The target was the F subunit of a vacuolar H+-transporting two-sector ATPase from Desulfuromonadales.

Target sequence: MDIFVLGSEEVVVAFAMGGMAGRTVSDRREARDALNVDFAAEEIRLLVIEEQVAEMARDRVEALKLDPKAPLIVEVPGLSGPLEERRTPLEMVRRALGIEL

Starting nanobody (VHH), numbered sequentially along the chain: QVQLQESGGGLVQPGGSLRLSCAASGLTGSIYIMSWYRQAPGKERELVATTDFETGSTQYADSVKGRFTISRDNAKNTVSLQMNSLKPEDTAVYYCNLLEKVNGYFEPYWGQGTQVTVSS

Here is the predicted structure of the unmutated complex.
Amino acid sequence: MDIFVLGSEEVVVAFAMGGMAGRTVSDRREARDALNVDFAAEEIRLLVIEEQVAEMARDRVEALKLDPKAPLIVEVPGLSGPLEERRTPLEMVRRALGIEL
Amino acid sequence: QVQLQESGGGLVQPGGSLRLSCAASGLTGSIYIMSWYRQAPGKERELVATTDFETGSTQYADSVKGRFTISRDNAKNTVSLQMNSLKPEDTAVYYCNLLEKVNGYFEPYWGQGTQVTVSS
Repeated sequence: MDIFVLGSEEVVVAFAMGGMAGRTVSDRREARDALNVDFAAEEIRLLVIEEQVAEMARDRVEALKLDPKAPLIVEVPGLSGPLEERRTPLEMVRRALGIEL
Repeated sequence: QVQLQESGGGLVQPGGSLRLSCAASGLTGSIYIMSWYRQAPGKERELVATTDFETGSTQYADSVKGRFTISRDNAKNTVSLQMNSLKPEDTAVYYCNLLEKVNGYFEPYWGQGTQVTVSS
């Protein structure tokens, strides 16, 4: 498992359709629990977090960004607006990593 | 753990029909969504049709609307794709995809694919 997604159901499902497993997070306790995982043991190298989930545990997210043993953390916005305005999960990850299409 | 078995591919003439089937086994949770993707040589894998196993709603790629019909059988954990009015451009390996829901976890699974060839 190389990429893992944390977010609302809408985001997790969208990314799962793009081939990335994920876990829904709906409150601060779930956010902290999801970030208290041995990511190396799960072989997670990229952790994709919806912004609203990141805000639930901002201190933990920022600590992980500074930890050289933690996965790369990418924050993505939620899904909104008409379908023609939505980016695909892959485009959202690429943009957040600085890799433009 | 989850395994997907596709069937129904083959060689057909333009204007012909095929019906693909995909059966899921080894589920721990429930099927959330099943989809068909296809990949032609030298092209990226693309979504063809998808069906929501909870609501029954469906969506199709523009290139197949009106010609392809996706259907589900919740009792058999099976999705099918009826492909009518086939064109050479439909030639591809067709992959079944399943999104499993286990509590708050969503995990995708892929089949091995089945070849569809539309040729004179």

All structures and binding outcomes here were computed, and none was measured in an assay.

## Mutant 1: L99I and P108V

Both substitutions were in the binder's CDR3, where L99 rested on the target's helical A16 and P108 on its G19 and A21. Taken as a pair, they appeared to disfavor predicted binding, so the starting design remained the current lead. I99 reached the target's A16 and M17, and binder T50 also met M17. V108 lay on A16 and G19, but both it and binder E107 were off A21. Losing proline's rigidity may have loosened the loop, though either substitution could have been responsible.

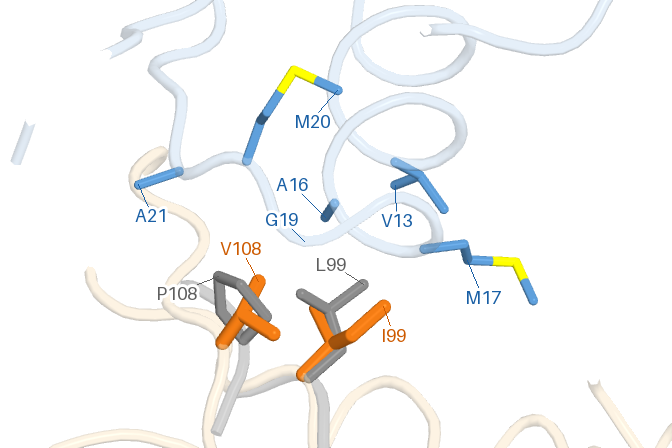
L99I and P108V near target A16, M17, G19 and A21, with old side chains gray, new ones orange and target residues blue. Each close-up shows one of several predicted models, with close polar atoms joined by dashes; a bond that most other predictions lack is treated as absent in the text.

## Mutant 2: D52L and Y105W

The binder's D52, in CDR2, had no steady contact, while Y105, in CDR3, lay against the target's F4 and R23 and hydrogen-bonded to R23. In complex with the target, this mutant was predicted to lose a great deal of affinity and was dropped. It could not be placed reliably, leaving no contacts to interpret. Tryptophan is bulkier than tyrosine and lacks its hydroxyl, which made Y105W a plausible contributor.

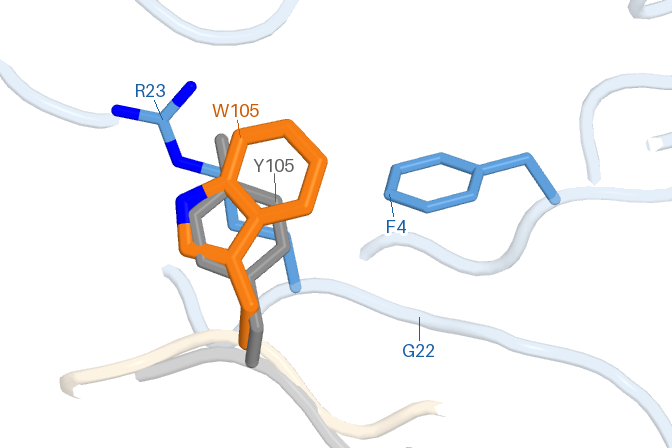
Y105W beside target F4, G22 and R23.

## Mutant 3: L99F and Y105N

This mutant replaced the binder's leucine on target A16 and its tyrosine on target F4 and R23. Its modelled grip was far looser than the current lead's, and it was discarded. No dependable binding arrangement emerged. Phenylalanine may have crowded the helix, or asparagine may have been too small to cover the surface under the tyrosine ring.

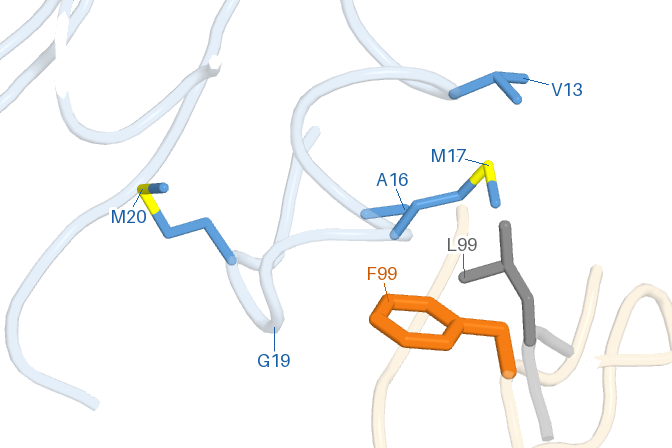
L99F near target V13, A16 and M17.

## Mutant 4: Y105W and P108F

The binder's Y105 had covered target F4 and R23, and its P108 had sat on target G19 and A21. Swapping in two larger aromatics gave a much weaker predicted binder, and neither was kept. Its position on the target was uncertain. Glycine and alanine let a partner approach the backbone closely, so a phenyl ring there may have had too little room.

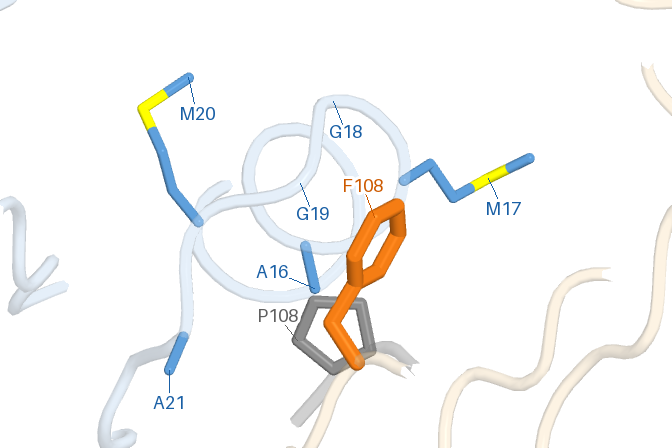
P108F near target G19, M20 and A21, with the mutant laid onto the earlier design's pose.

## Mutant 5: T50N and L99F

The binder's T50, in CDR2, only grazed target M17, while L99 leaned on target A16. Introducing these substitutions sharply lowered predicted binding, and the current lead stood. There was no trustworthy model of the complex. L99F had now appeared in two such mutants with different partners, suggesting that an aromatic fitted poorly against this helix.

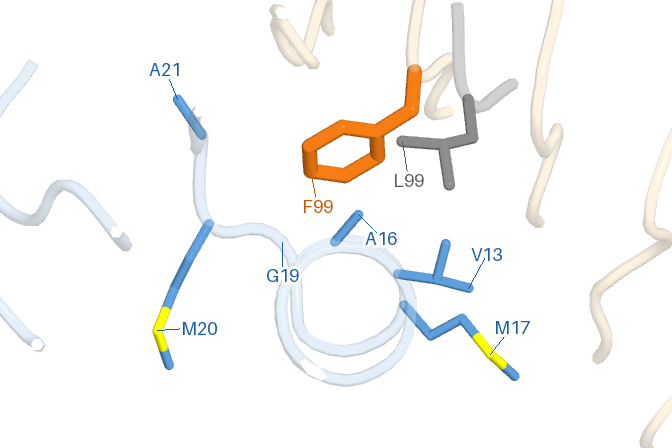
L99F alongside target A16, M17 and G19.

## Mutant 6: T50K and G104T

The binder's T50 brushed target M17, and G104, in CDR3, used its backbone to hydrogen-bond with T24 on a target strand. The pair was a predicted upgrade to binding and became the current lead. K50 still only brushed M17, and T104 kept the backbone bonds. Target E9 exchanged its salt bridge with binder K101 for a hydrogen bond with binder Y32. Threonine favors extended backbones and may have steadied the strand pairing, but the contacts did not clearly explain the gain.

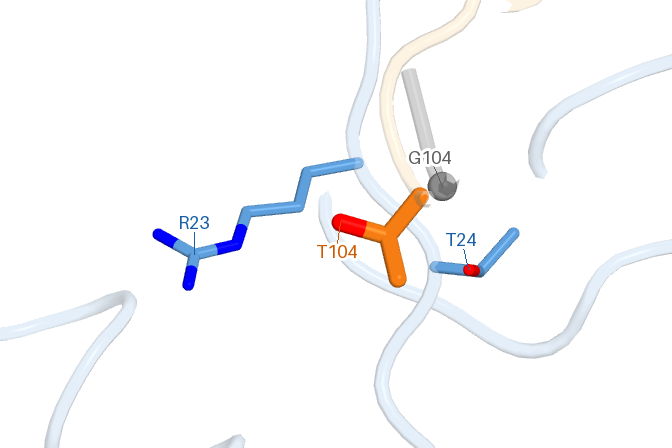
G104T beside target R23 and T24.

## Mutant 7: I33V, K50T and E107L

The binder's I33, in CDR1, rested on target M17, K50 skimmed that same methionine, and E107 lay on target A21. Taken together, the three substitutions appeared to favor predicted binding, and all passed into the current lead. The binder shifted, bringing the restored T50 and its Q59 onto the target's helical L90. V33 had no steady contact, and L107 barely reached A21. The gain may have come from engaging this additional hydrophobic surface, though no substitution could be credited individually.

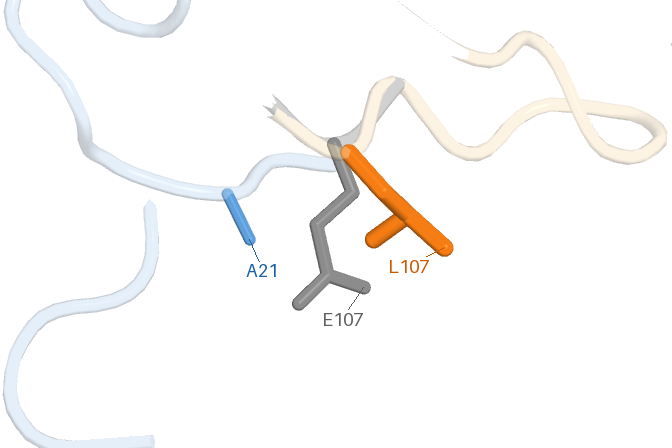
E107L near target A21, with the old binder laid onto the new pose.

## Mutant 8: Y32Q and L99Y

The binder's Y32, in CDR1, hydrogen-bonded to target E9 and covered V13 and P89, while L99 sat on target A16. For the complex, this was a strongly affinity-reducing change in the prediction, and it was not kept. The binder had no well-defined placement. Glutamine gave up a ring that spanned two target helices, and tyrosine put another aromatic at 99, so either could have hurt.

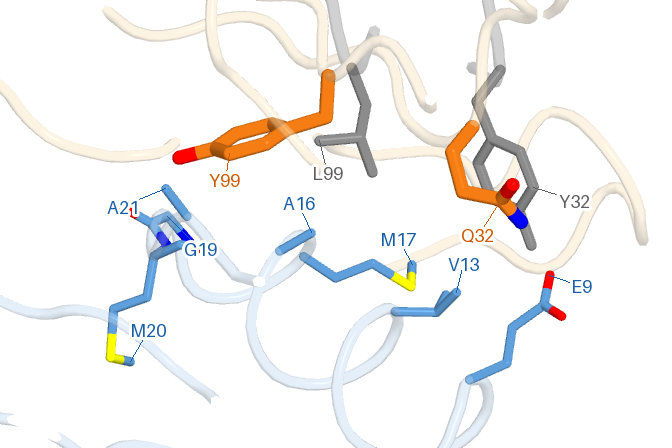
Y32Q and L99Y near target E9, V13, A16 and M17.

## Mutant 9: T104I and L107M

The binder's T104 made backbone hydrogen bonds to target T24, and L107 lightly touched target A21. The mutant's predicted grip was looser than the current lead's, so it was set aside. Yet I104 kept those bonds and added contact with target R23, while M107 settled onto A21. The contacts did not explain the loss, a reminder that touching more of the target need not improve a design.

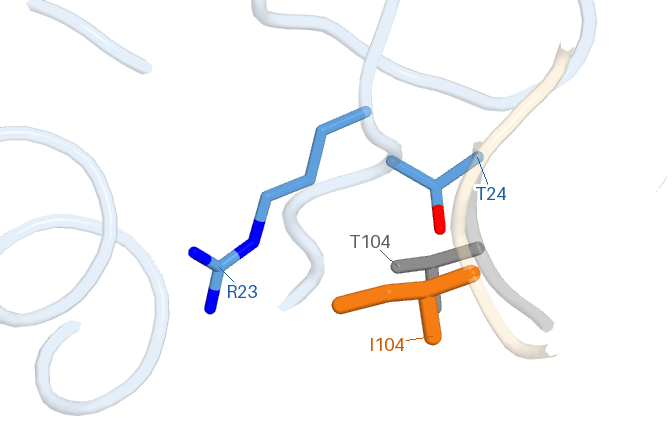
T104I next to target R23 and T24.

## Mutant 10: L99Y, T104K and F106L

In the binder, L99 met target A16 and T104 paired with target T24. F106 nestled among target E9, V12, V13 and T24, and its backbone hydrogen-bonded to that of G22. With all three swapped, the binder ended up far weaker in the prediction, and the current lead stayed. No convincing complex was found. The aromatic at 99 and the lost ring at 106 were both suspects, so little could be learned about the lysine.

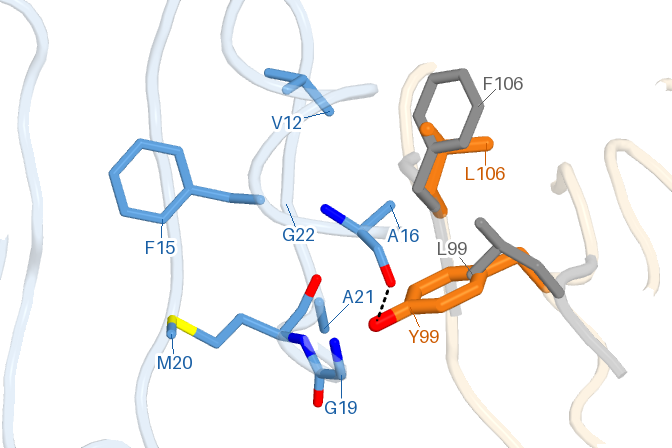
L99Y and F106L near target V12, A16, A21 and G22.

## Mutant 11: T104G and F106L

This mutant changed the binder's threonine paired with target T24 and its phenylalanine lodged between that strand and the helix bearing target V12 and V13. Introducing the two greatly lowered predicted binding, and both were dropped. The binder could not be positioned with confidence. Since the starting design had bound in the model with G104, F106L was the likelier cause. Leucine probably could not fill the space occupied by the flat ring.

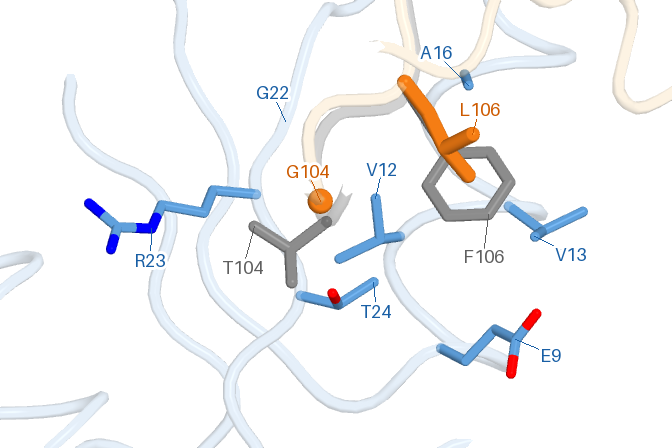
T104G and F106L near target E9, V12, V13, G22 and T24.

## Mutant 12: D52E and S57M

In the binder's CDR2, D52 grazed target P89 and S57 grazed target L90. The pair was best thought of as neutral for predicted binding, and the current lead was retained. The longer E52 rested on P89, while M57 still hardly met L90. A charged side chain on a nonpolar ring probably offered little, and the methionine found no substantial contact.

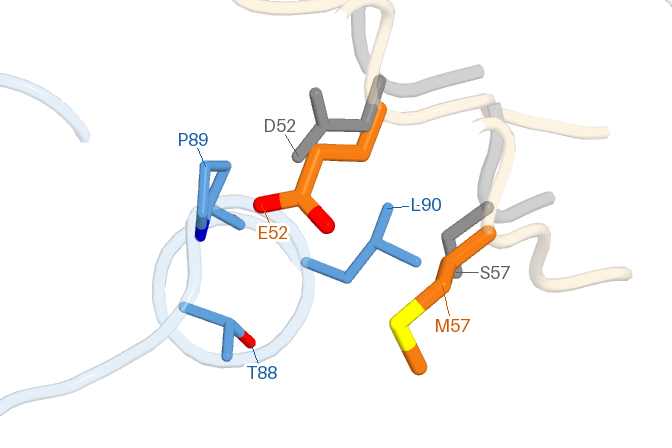
D52E and S57M near target T88, P89 and L90.

## Mutant 13: S57E and Y105W

The binder's S57 sat at the edge of target L90, and Y105 covered target F4 and R23, hydrogen-bonding to the latter. Taken together, the substitutions appeared to disfavor modelled binding and were not adopted. E57 made no steady contact, and W105 still covered F4 and R23 but lost the hydrogen bond. All the Y105W mutants had fared worse, consistent with tyrosine's polar contact mattering, though placing a charge near a leucine may also have cost something here.

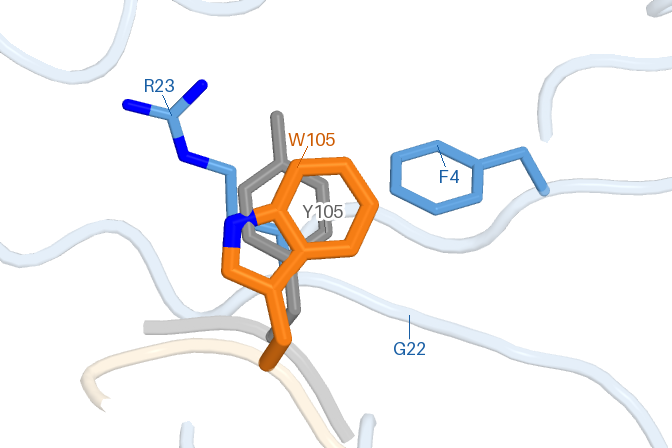
Y105W against target F4, G22 and R23.

## Mutant 14: T50S and F106Y

The binder's T50 rested on target L90, and F106 sat among target E9, V12, V13 and T24. In complex with the target, the mutant was predicted to be roughly affinity-neutral and did not replace the current lead. Y106 preserved the phenylalanine's contacts and added a hydrogen bond to E9. The binder shifted, its K101 regained the E9 salt bridge, and its Y32 lost the E9 hydrogen bond. Binder S50 and Q59 were both off L90. The site seemed to accept either ring, with gains and losses perhaps cancelling.

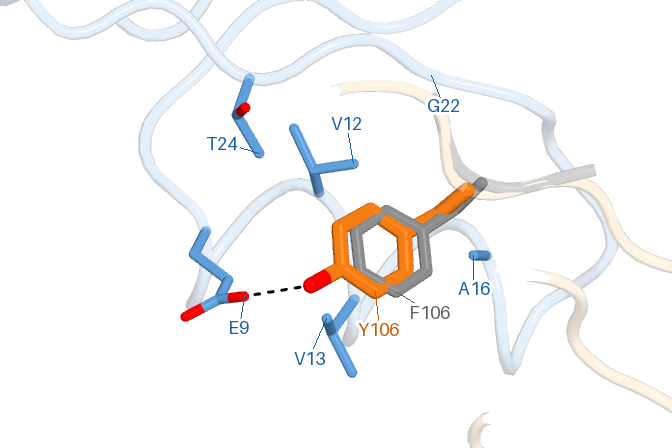
F106Y among target E9, V12, V13 and T24.

## Mutant 15: T50S and D52L

The binder's T50 leaned on target L90, and D52 just reached target P89. The mutant's computed grip was about as tight as before, so the current lead stood. The binder shifted, neither new residue held a steady contact, and its Q59 left L90. Both T50S mutants had lost these L90 contacts without a clear penalty, suggesting they were dispensable.

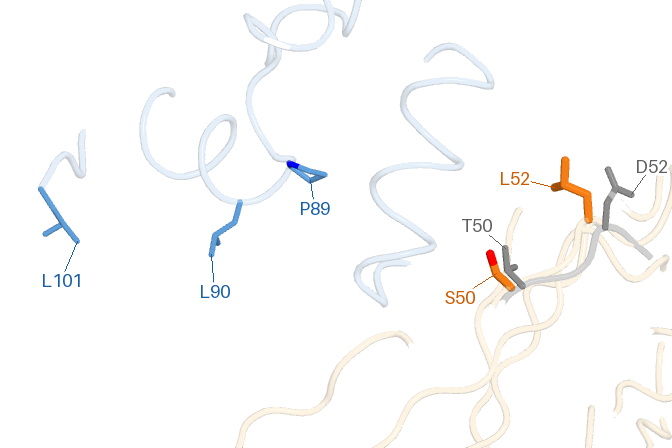
T50S and D52L near target P89, L90 and L101.

## Mutant 16: L99Y, V102K and F106L

Within the binder's CDR3, L99 touched target A16, V102 had no steady partner, and F106 lay between the target's helix and strand. Swapping in the three substitutions left a far weaker predicted binder, which was discarded. No reliable pose was obtained. L99Y and F106L had each accompanied such losses before, so there was no need to blame V102K.

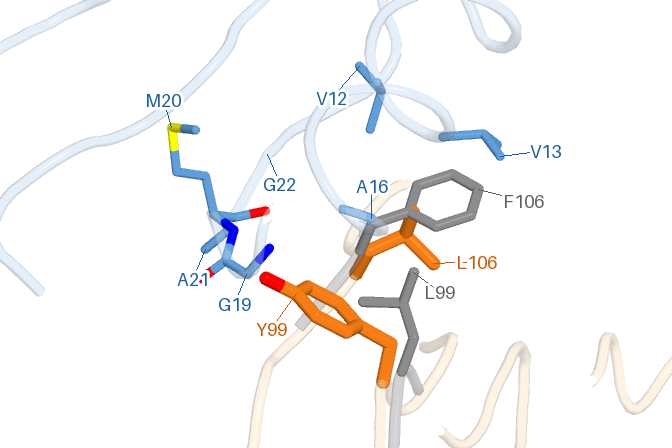
L99Y and F106L near target V12, V13, A16 and G22.

## Mutant 17: T58Y and P108I

The binder's T58, in CDR2, skimmed target L90, while P108 lay across target G19, M20 and A21. Introducing this pair lowered predicted binding by a wide margin, and it was dropped. Y58 had no steady contact, and I108 touched target A16, G19 and M20 but not A21. The binder shifted, gaining contact between its V33 and target M17 and the K101 salt bridge to target E9, while its Q59 left target L90. Valine at 108 had also slipped off A21, hinting that proline's compact ring seated this loop best.

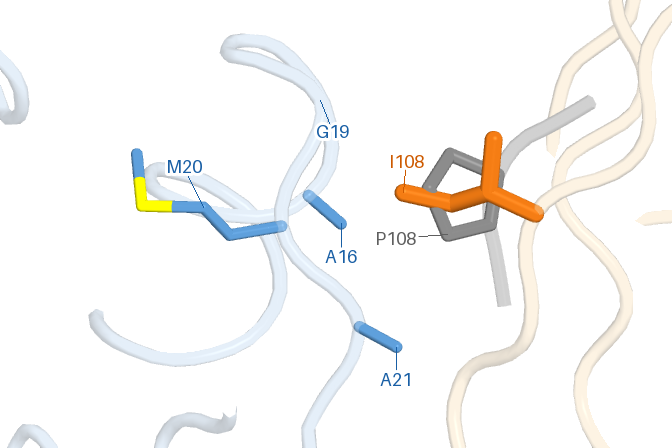
P108I near target A16, G19, M20 and A21.

## Mutant 18: D52L and T104K

The binder's D52 lightly touched target P89, and T104 bonded to target T24 through its backbone. This pair was a predicted upgrade to binding and became the current lead. L52 rested on target P89 and L90. K104 kept the backbone bonds, lay along T24 and formed a salt bridge with target E30. Binder V33 gained contact with target M17, while binder Y32 lost its hydrogen bond to E9. A leucine on a nonpolar patch and a lysine within reach of a glutamate both made chemical sense. Each had appeared in mutants that did not improve, however, so their benefit probably depended on the surrounding residues.

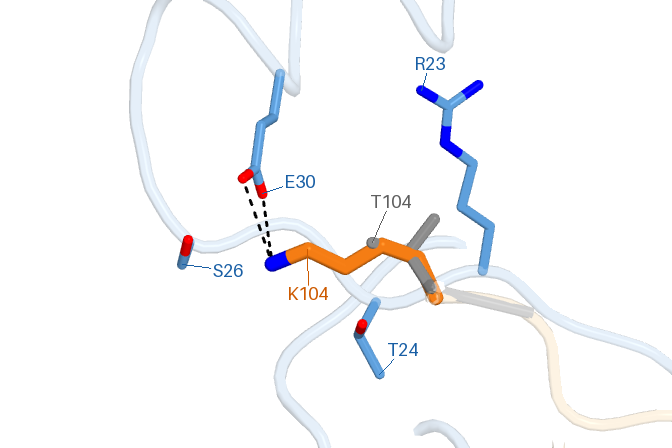
T104K near target R23, T24, S26 and E30.

## Mutant 19: T50W, L52I and S57I

In the binder's CDR2, T50 grazed target M17, V93 and L97, L52 rested on target P89 and L90, and S57 brushed L90. Taken as a set, the substitutions appeared to disfavor predicted binding and were not kept. None of the new residues made steady contact. Binder L47 lost target L97 and binder Q59 lost target R94, although Y32 regained its bond to target E9. The bulky tryptophan or the beta-branched isoleucines may have held this face away from the helix.

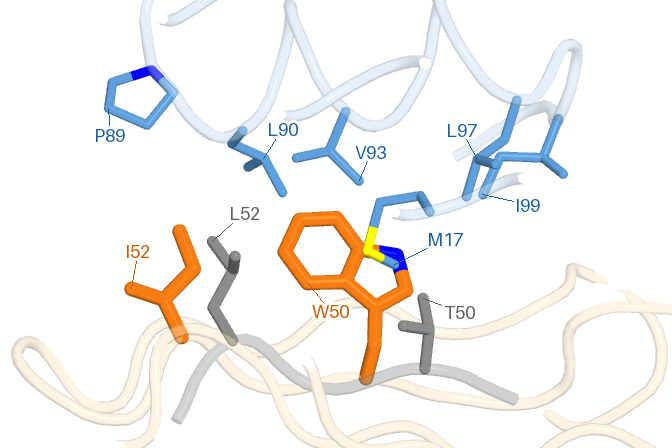
T50W and L52I near target M17, P89, L90, V93 and L97.

## What the predictions favored

The best design was mutant 18, which carried I33V, D52L, G104K and E107L relative to the start. It was predicted to bind far better than the starting nanobody, with a confidently modelled interface.

Final sequence: QVQLQESGGGLVQPGGSLRLSCAASGLTGSIYVMSWYRQAPGKERELVATTLFETGSTQYADSVKGRFTISRDNAKNTVSLQMNSLKPEDTAVYYCNLLEKVNKYFLPYWGQGTQVTVSS

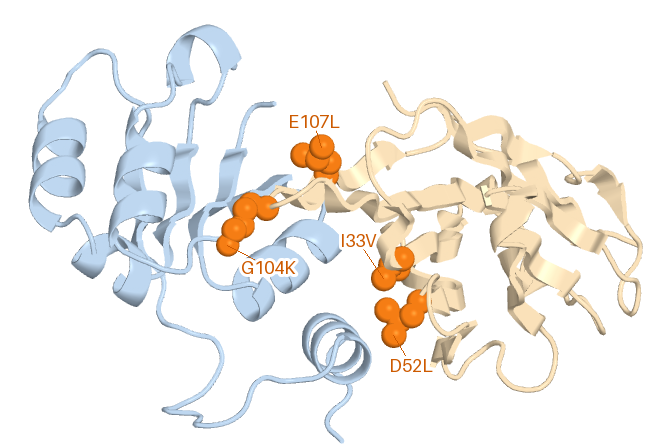
The whole final complex, with the target pale blue, the binder pale orange and side chains differing from the start as orange spheres.

Because substitutions always came in groups, the preferences at individual positions were inferences. The predictions favored a CDR3 whose backbone at 104 and 106 paired with target T24 and G22, with lysine at 104 reaching target E30. They favored tyrosine at 105 for target F4 and R23, and phenylalanine or tyrosine at 106 against target V12 and V13. Leucine at 99 suited target A16, and proline at 108 suited target G19 to A21.

Outside CDR3, the favored contacts were mostly nonpolar: binder Y32 on target V13 and P89, V33 on M17, L52 on P89 and L90, framework L47 on L97, and Q59 against R94. Neither the salt bridge nor the hydrogen bond to target E9 was needed in the best design.

The predictions argued against aromatics at binder position 99, leucine at 106, and replacing Y105 or P108. They also gave no support to simply adding hydrophobic bulk in CDR2, where moderately sized side chains that reached the target's helix fared best.